# Substitutions in a nanobody against a Rhizobium DUF6894 protein

The target is a DUF6894 domain-containing protein from Rhizobium.

Target sequence: MLYYFNLCSDDWIDIDQQGVDLPTLEDARREADRAAREMVAELVLENRRIDGLRFEIADQDGNRLETVRFRDVIRFE

Starting nanobody, numbered sequentially along the chain: QLQLVESGGGLVQAGGSMRLSCAASRNIVGYDVGWHRQAPGKQRELVAKILSFRTSYADSVKGRFTISRDNTKNTVYLQMNSLKVEDTAVYYCAARSLVRREEYWGQGTQVTVSS

Predicted structure:
Amino acid sequence: MLYYFNLCSDDWIDIDQQGVDLPTLEDARREADRAAREMVAELVLENRRIDGLRFEIADQDGNRLETVRFRDVIRFE
Amino acid sequence: QLQLVESGGGLVQAGGSMRLSCAASRNIVGYDVGWHRQAPGKQRELVAKILSFRTSYADSVKGRFTISRDNTKNTVYLQMNSLKVEDTAVYYCAARSLVRREEYWGQGTQVTVSS
């Protein structure tokens, strides 16, 4: 199934125009979580803010299926 | 101060294949990296881009070109198959920082497809 991974901030959005074919929504969430962790690591190394960055996972019709917030992908405990 | 160096261009027969490389001077994991091309007398156009697992292609190359990356080598590749004469252009690698709104460009590599 095609899942669309829109990258969102508080004041802009980068639309995923082609999507990624993955077996399940759980697989899509895992990919977004892994990608968010990679991007957070880069932001931290450059001493940059995470702000309201998130992936909005959508289906082919544009229905929002899940949100993966960058602030939520890091363990602090 | 990210530096990008393209390689792999040259002359190839129509129907052939070629792989371009874009080597970065440091880690580009969080960057939106793309290949652009400019044919003589034409505007520069986006060909393909990659951000982590997410890829995007221009309609004119979809199904023929594949963008990929190797994070251990800080390198992004463009595999070009079923090449056509209209693919002839200078190909540029560009990397964009997500939050800094900064762009870095390579100097380009010539791809020439002969009939």

All structures and binding changes here are computational predictions, unconfirmed by measurement.

## Tyr57 to Ser and Leu98 to Asp

With Tyr57 to Ser and Leu98 to Asp, binding would probably be compromised. In the starting binder, Tyr57 forms a backbone hydrogen bond with target Gln18, and Leu98 rests against target Leu7. The variant cannot be placed reliably on the target, so its contacts are unknown, though a charge beside leucine is plausibly costly. The start remains the running best.

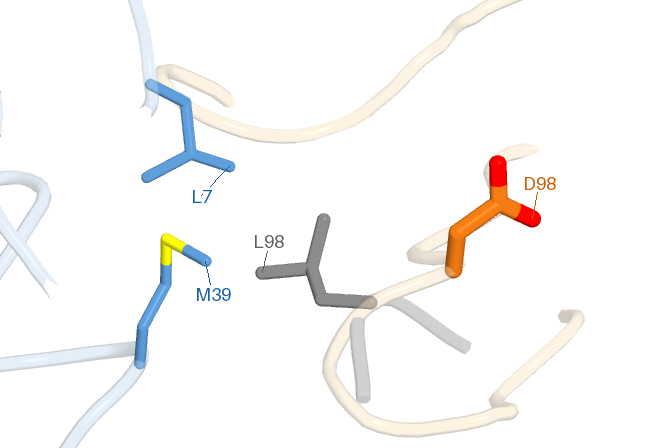
Leu98 to Asp, with the old side chain gray, the new one orange, and target Leu7 and Met39 blue. Each close-up shows one of several predicted models, with close polar atoms joined by dashes; the discussion ignores those that don't recur across predictions.

## Gly30 to Thr and Ser97 to Asp

When Gly30 to Thr and Ser97 to Asp are applied, predicted binding strengthens. In the binder's CDR1 loop, glycine only grazes target Met39, whereas threonine lies against Met39, Glu42 and Leu43, perhaps filling space along that helix. In CDR3, Asp97 brushes target Arg48, where serine had no lasting partner. Other contacts shift too, and neither substitution can take sole credit. Both carry forward.

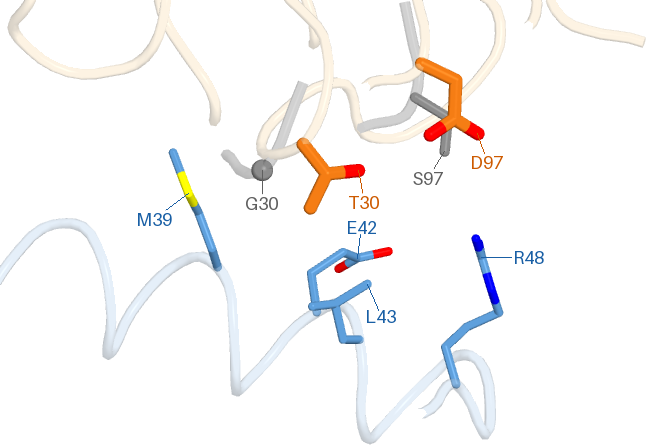
Gly30 to Thr and Ser97 to Asp, with target Met39, Glu42, Leu43 and Arg48.

## Thr55 to Ile and Leu98 to Ile

Modelling Thr55 to Ile with Leu98 to Ile suggests far better binding. Binder position 55, in CDR2, only skims target Gln18 either way. Position 98 keeps target Leu7 and trades Trp12 for Met39, while binder Arg101 gains a salt bridge to target Asp14. Isoleucine's branching may seat CDR3 better, although its effect is not isolated. Both substitutions join the running best.

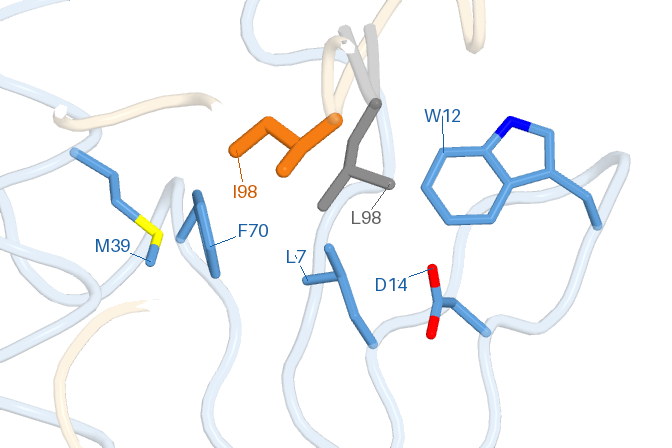
Leu98 to Ile, with target Leu7, Trp12, Asp14 and Met39.

## Thr30 to Ile and Arg100 to Ser

The pairing of Thr30 to Ile and Arg100 to Ser is predicted to outperform the running best. Ile30 meets target Met39, Glu42 and Leu43 as threonine did, but is more hydrophobic. Ser100 removes a positive charge close to target Arg48 and touches it only lightly. Better nonpolar contact, less repulsion or both could explain the gain, and both substitutions are kept.

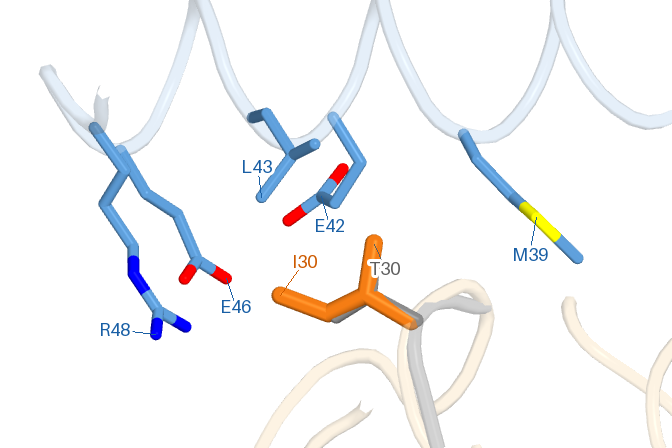
Thr30 to Ile, with target Met39, Glu42 and Leu43.

## Val99 to Ile and Arg101 to Met

For Val99 to Ile with Arg101 to Met, predicted binding is down. Ile99 adds target Arg48 and Leu53 to valine's contact with Leu43. Met101 keeps target Trp12 but loses the salt bridge to Asp14, which binder Arg96 takes up. Binder Ile98 also leaves target Met39, so the rearranged loop may fit less well. Neither substitution is kept.

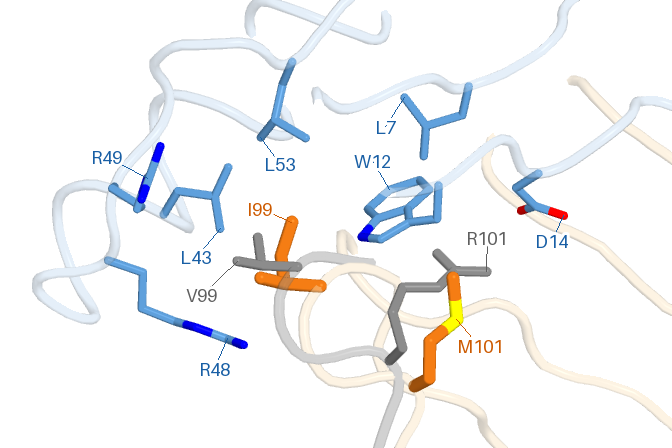
Val99 to Ile and Arg101 to Met, with target Trp12, Asp14, Leu43, Arg48 and Leu53.

## Phe53 to Trp and Arg54 to Asn

Against the running best, Phe53 to Trp with Arg54 to Asn loses heavily on predicted binding. Trp53 retains most of phenylalanine's contacts, dropping target Ala32 and adding a hydrogen bond to the Glu31 backbone. Arg54 bonds to the target backbone at Phe5 and Asp14 and pairs with Asp14's charge. The shorter, neutral asparagine offers only a hydrogen bond to target Asp16, probably a poor exchange.

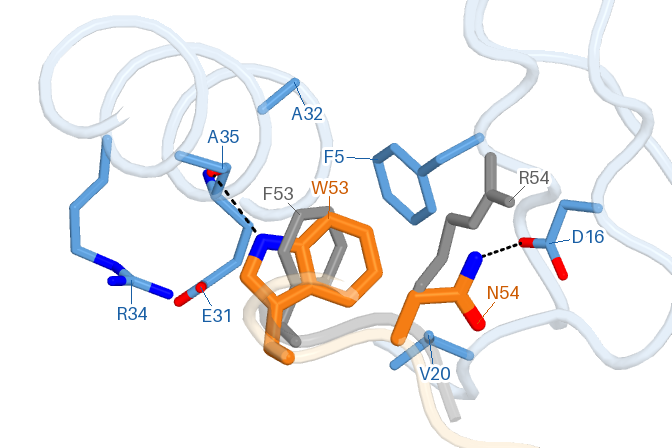
Phe53 to Trp and Arg54 to Asn, with target Phe5, Asp16, Glu31 and Ala32.

## Val99 to Ala and Ser100 to Tyr

If Val99 to Ala and Ser100 to Tyr were made, predicted binding would hardly move. Ala99 gives up target Leu43 for glancing contacts, while Tyr100 leans on target Arg48, which serine scarcely reaches. The changes may offset each other, or both may matter little. The running best stands.

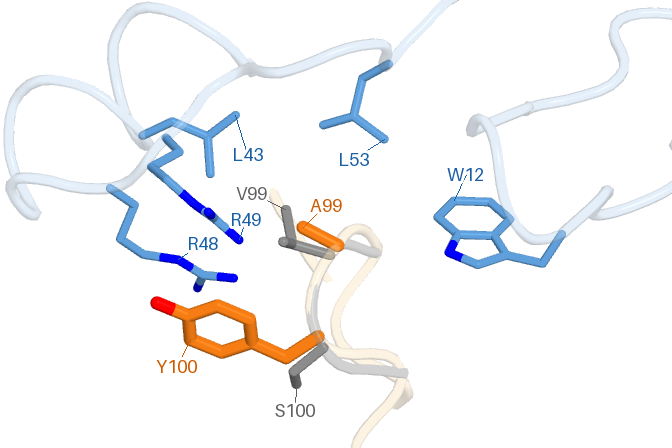
Val99 to Ala and Ser100 to Tyr, with target Trp12, Leu43 and Arg48.

## Val29 to Tyr and Ile30 to Ser

When Val29 to Tyr and Ile30 to Ser are applied, binding is expected to weaken. Both new residues hydrogen-bond with target Glu42, but both lose their predecessors' contact with target Met39. Exposed hydrogen bonds compete with water, so they may not repay the lost hydrophobic packing.

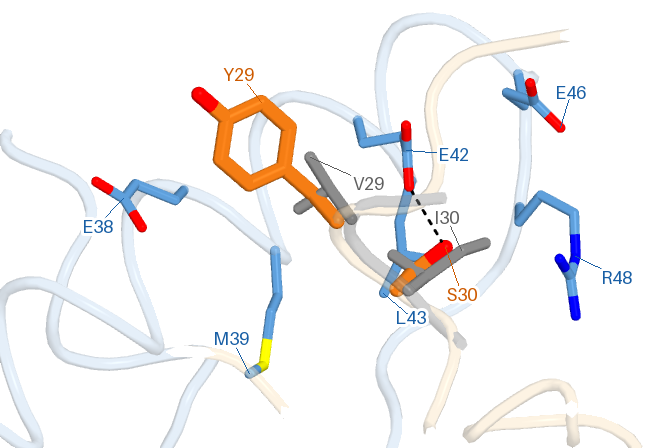
Val29 to Tyr and Ile30 to Ser, with target Glu38, Met39, Glu42 and Leu43.

## Val29 to Phe and Ile30 to Gly

Modelling Val29 to Phe with Ile30 to Gly suggests poorer binding. Phe29 holds target Glu38 but loses Met39 and Glu42, and Gly30 reduces isoleucine's contacts to a faint touch on Glu42. New polar contacts from binder Asn27 and Arg69 apparently cannot replace the close fit along the helix.

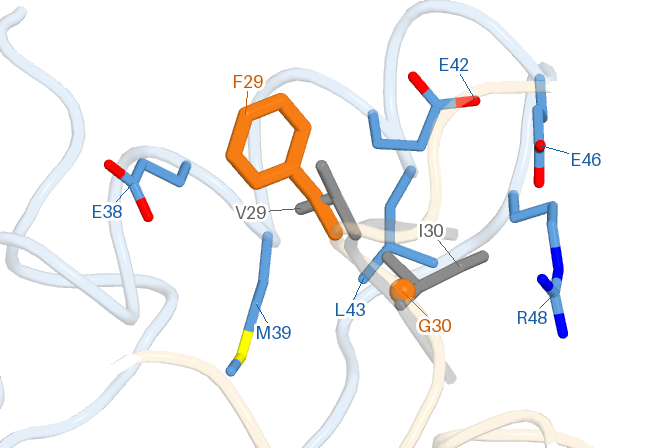
Val29 to Phe and Ile30 to Gly, with target Glu38, Met39, Glu42 and Leu43.

## Arg26 to Asn and Ile55 to Val

Together, Arg26 to Asn and Ile55 to Val roughly match the running best in predicted binding. Asn26 loses arginine's salt bridge to target Glu46, suggesting that this bridge is dispensable. Val55, like isoleucine, only grazes target Gln18. Neither is adopted.

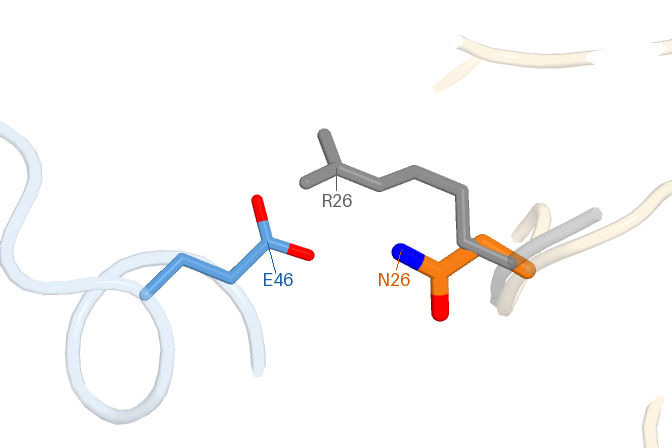
Arg26 to Asn, with target Glu46.

## Ser52 to Gly and Arg101 to Val

For Ser52 to Gly with Arg101 to Val, computed binding is down. Gly52 loses serine's light touch on target Ala35, Glu38 and Met39. Val101 stays against target Trp12 but cannot form arginine's salt bridge to Asp14. The missing charge or a floppier CDR2 could be responsible.

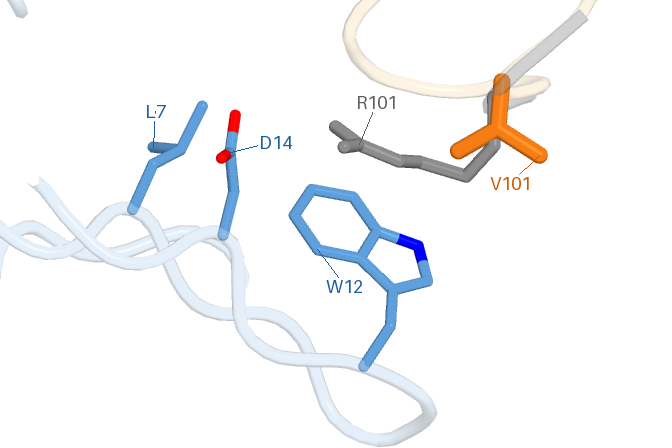
Arg101 to Val, with target Leu7, Trp12 and Asp14.

## Ile98 to Val and Arg101 to Tyr

Against the running best, Ile98 to Val with Arg101 to Tyr is expected to lose on binding. Valine, a carbon smaller, still reaches target Leu7 but no longer Met39. Tyrosine preserves contact with target Trp12 but gives up Asp14. Either loss could loosen CDR3.

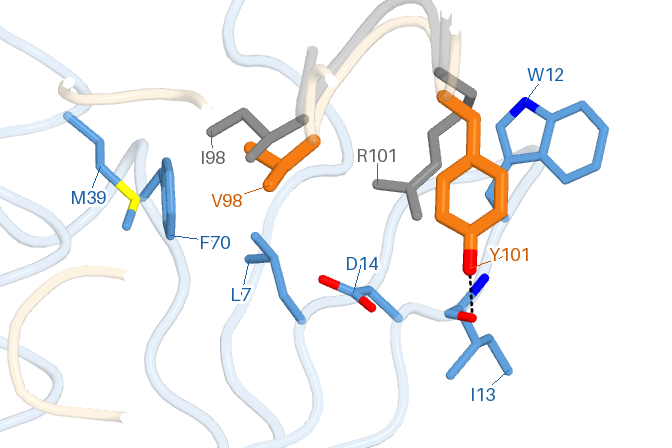
Ile98 to Val and Arg101 to Tyr, with target Leu7, Trp12, Asp14 and Met39.

## Asn27 to Tyr and Val99 to Asp

With Asn27 to Tyr and Val99 to Asp, predicted binding would stay about the same. Tyr27 rests on target Glu42 as asparagine does. Asp99 exchanges target Leu43 for contact with Leu53, a backbone hydrogen bond with Trp12 and a salt bridge to Arg49. That charged partner may explain why aspartate is tolerated here. The running best is unchanged.

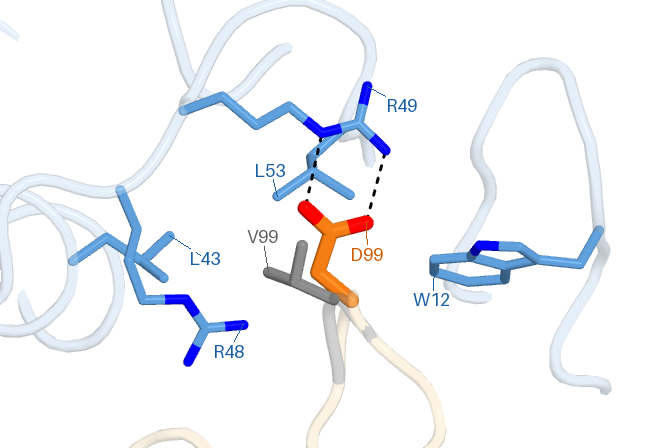
Val99 to Asp, with target Trp12, Leu43, Arg49 and Leu53.

## Val29 to His and Phe53 to Leu

When Val29 to His and Phe53 to Leu are applied, modelled binding weakens. His29 keeps only target Glu38, losing Met39 and Glu42. Leu53 still meets target Phe5 and Val20 but misses Glu31, Ala32 and Ala35. Leucine seems too small to span from strands to helix, though either substitution could account for the decline.

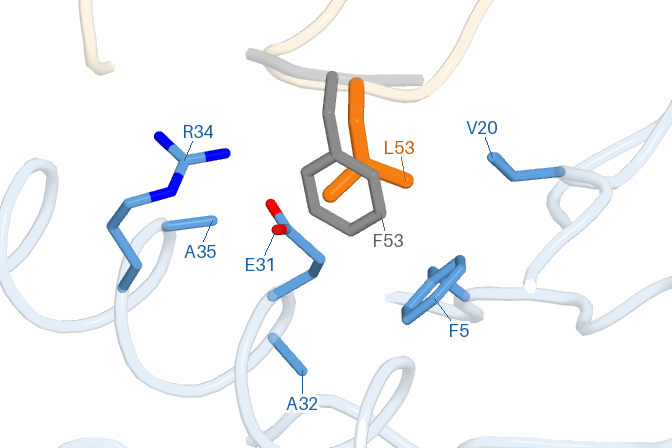
Phe53 to Leu, with target Phe5, Val20, Glu31, Ala32 and Ala35.

## Arg54 to Asn and Ile98 to Val

Modelling Arg54 to Asn with Ile98 to Val suggests poorer binding. Asn54 again replaces arginine's network around target Phe5 and Asp14 with a hydrogen bond to Asp16, and Val98 again falls short of target Met39. These structural losses recur with different partners, but their separate costs remain unknown.

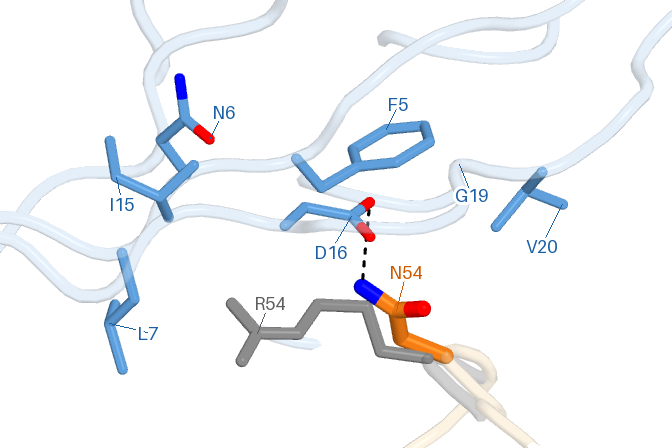
Arg54 to Asn, with target Phe5 and Asp16.

## Ser56 to Gln and Arg101 to His

The combination of Ser56 to Gln and Arg101 to His is predicted to roughly match the running best. Gln56 settles against target Gln17 and Gln18, where serine only skims Gln18. His101 keeps target Trp12 but loses the Asp14 salt bridge. Glutamine may compensate, or histidine may be an adequate replacement. Neither carries forward.

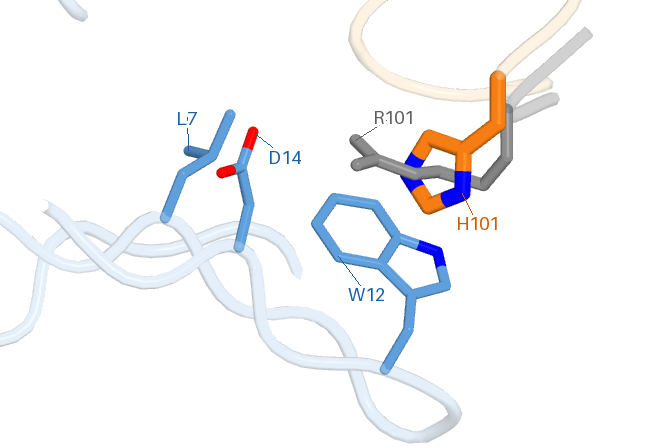
Arg101 to His, with target Leu7, Trp12 and Asp14.

## Ile30 to Ser and Phe53 to Trp

For Ile30 to Ser with Phe53 to Trp, predicted binding is down. Ser30 retains target Leu43 but loses Met39 and Glu42. Trp53 keeps all of phenylalanine's partners and adds target Phe55. The contacts point toward position 30 as the cause, although the larger ring may carry its own cost.

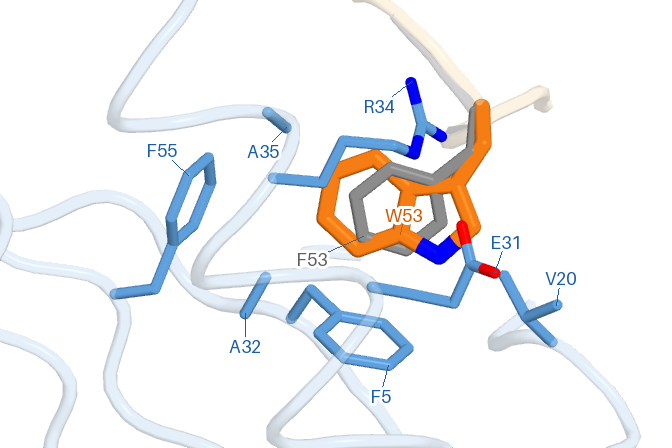
Phe53 to Trp, with target Phe5, Val20, Ala35 and Phe55.

## Val29 to Leu and Ile30 to Trp

Against the running best, Val29 to Leu with Ile30 to Trp loses on predicted binding. Trp30 adds target Glu46 to isoleucine's contacts, but Leu29 loses target Met39. Binder Ile98 also leaves Met39, and binder Arg101 lies less snugly against target Asp14. Extra bulk in CDR1 may therefore disturb the seating of CDR3. Neither substitution is kept.

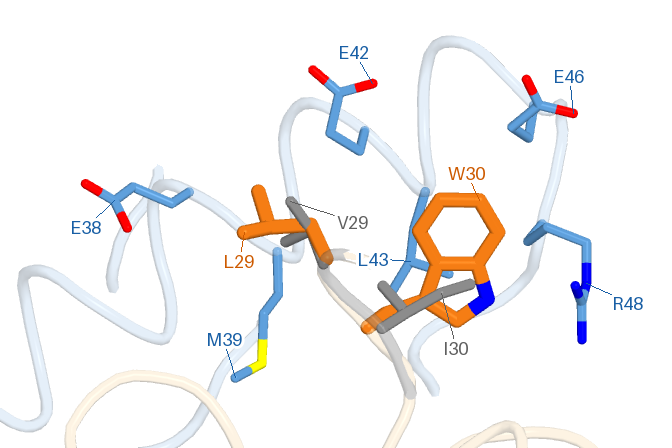
Val29 to Leu and Ile30 to Trp, with target Glu38, Met39, Glu42 and Glu46.

## What this target wants from a binder

The best design overall comes from the Thr30 to Ile and Arg100 to Ser variant. Relative to the start, it carries Gly30 to Ile, Thr55 to Ile, Ser97 to Asp, Leu98 to Ile and Arg100 to Ser. Its predicted binding is far better, and its interface is modelled with confidence.

Final sequence: QLQLVESGGGLVQAGGSMRLSCAASRNIVIYDVGWHRQAPGKQRELVAKILSFRISYADSVKGRFTISRDNTKNTVYLQMNSLKVEDTAVYYCAARDIVSREEYWGQGTQVTVSS

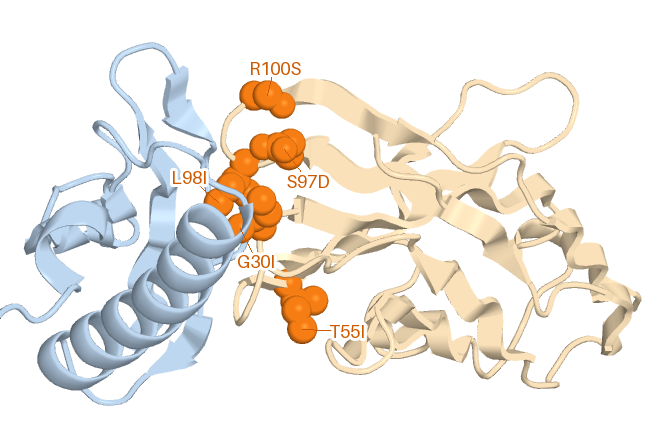
The final complex, with the target pale blue, the binder pale orange, and side chains that differ from the start as orange spheres.

The predictions favor medium-sized, branched hydrophobic residues around target Leu7, Met39 and Leu43, supplied by binder Val29, Ile30 and Ile98. In CDR2, they favor Phe53, whose ring spans from target Phe5 and Val20 to the helix, and Arg54, which engages target Asp14 and nearby backbone. Because substitutions come in pairs, these preferences are inferences.

The favored charges follow the local surface. Near target Arg48, binder Asp97 forms a salt bridge in the final model, and a neutral residue at 100 avoids repulsion. Binder Arg101 suits target Trp12 and Asp14, although histidine is tolerated alongside Gln56. Binder positions 26, 27, 55 and 99 appear more permissive.

The predictions disfavor enlarging binder position 29, placing a tiny or very bulky residue at 30, shrinking or charging 98, swapping Phe53 for leucine or tryptophan, and shortening Arg54 to asparagine. Added hydrogen bonds or salt bridges do not rescue the variants that lose packing around target Met39.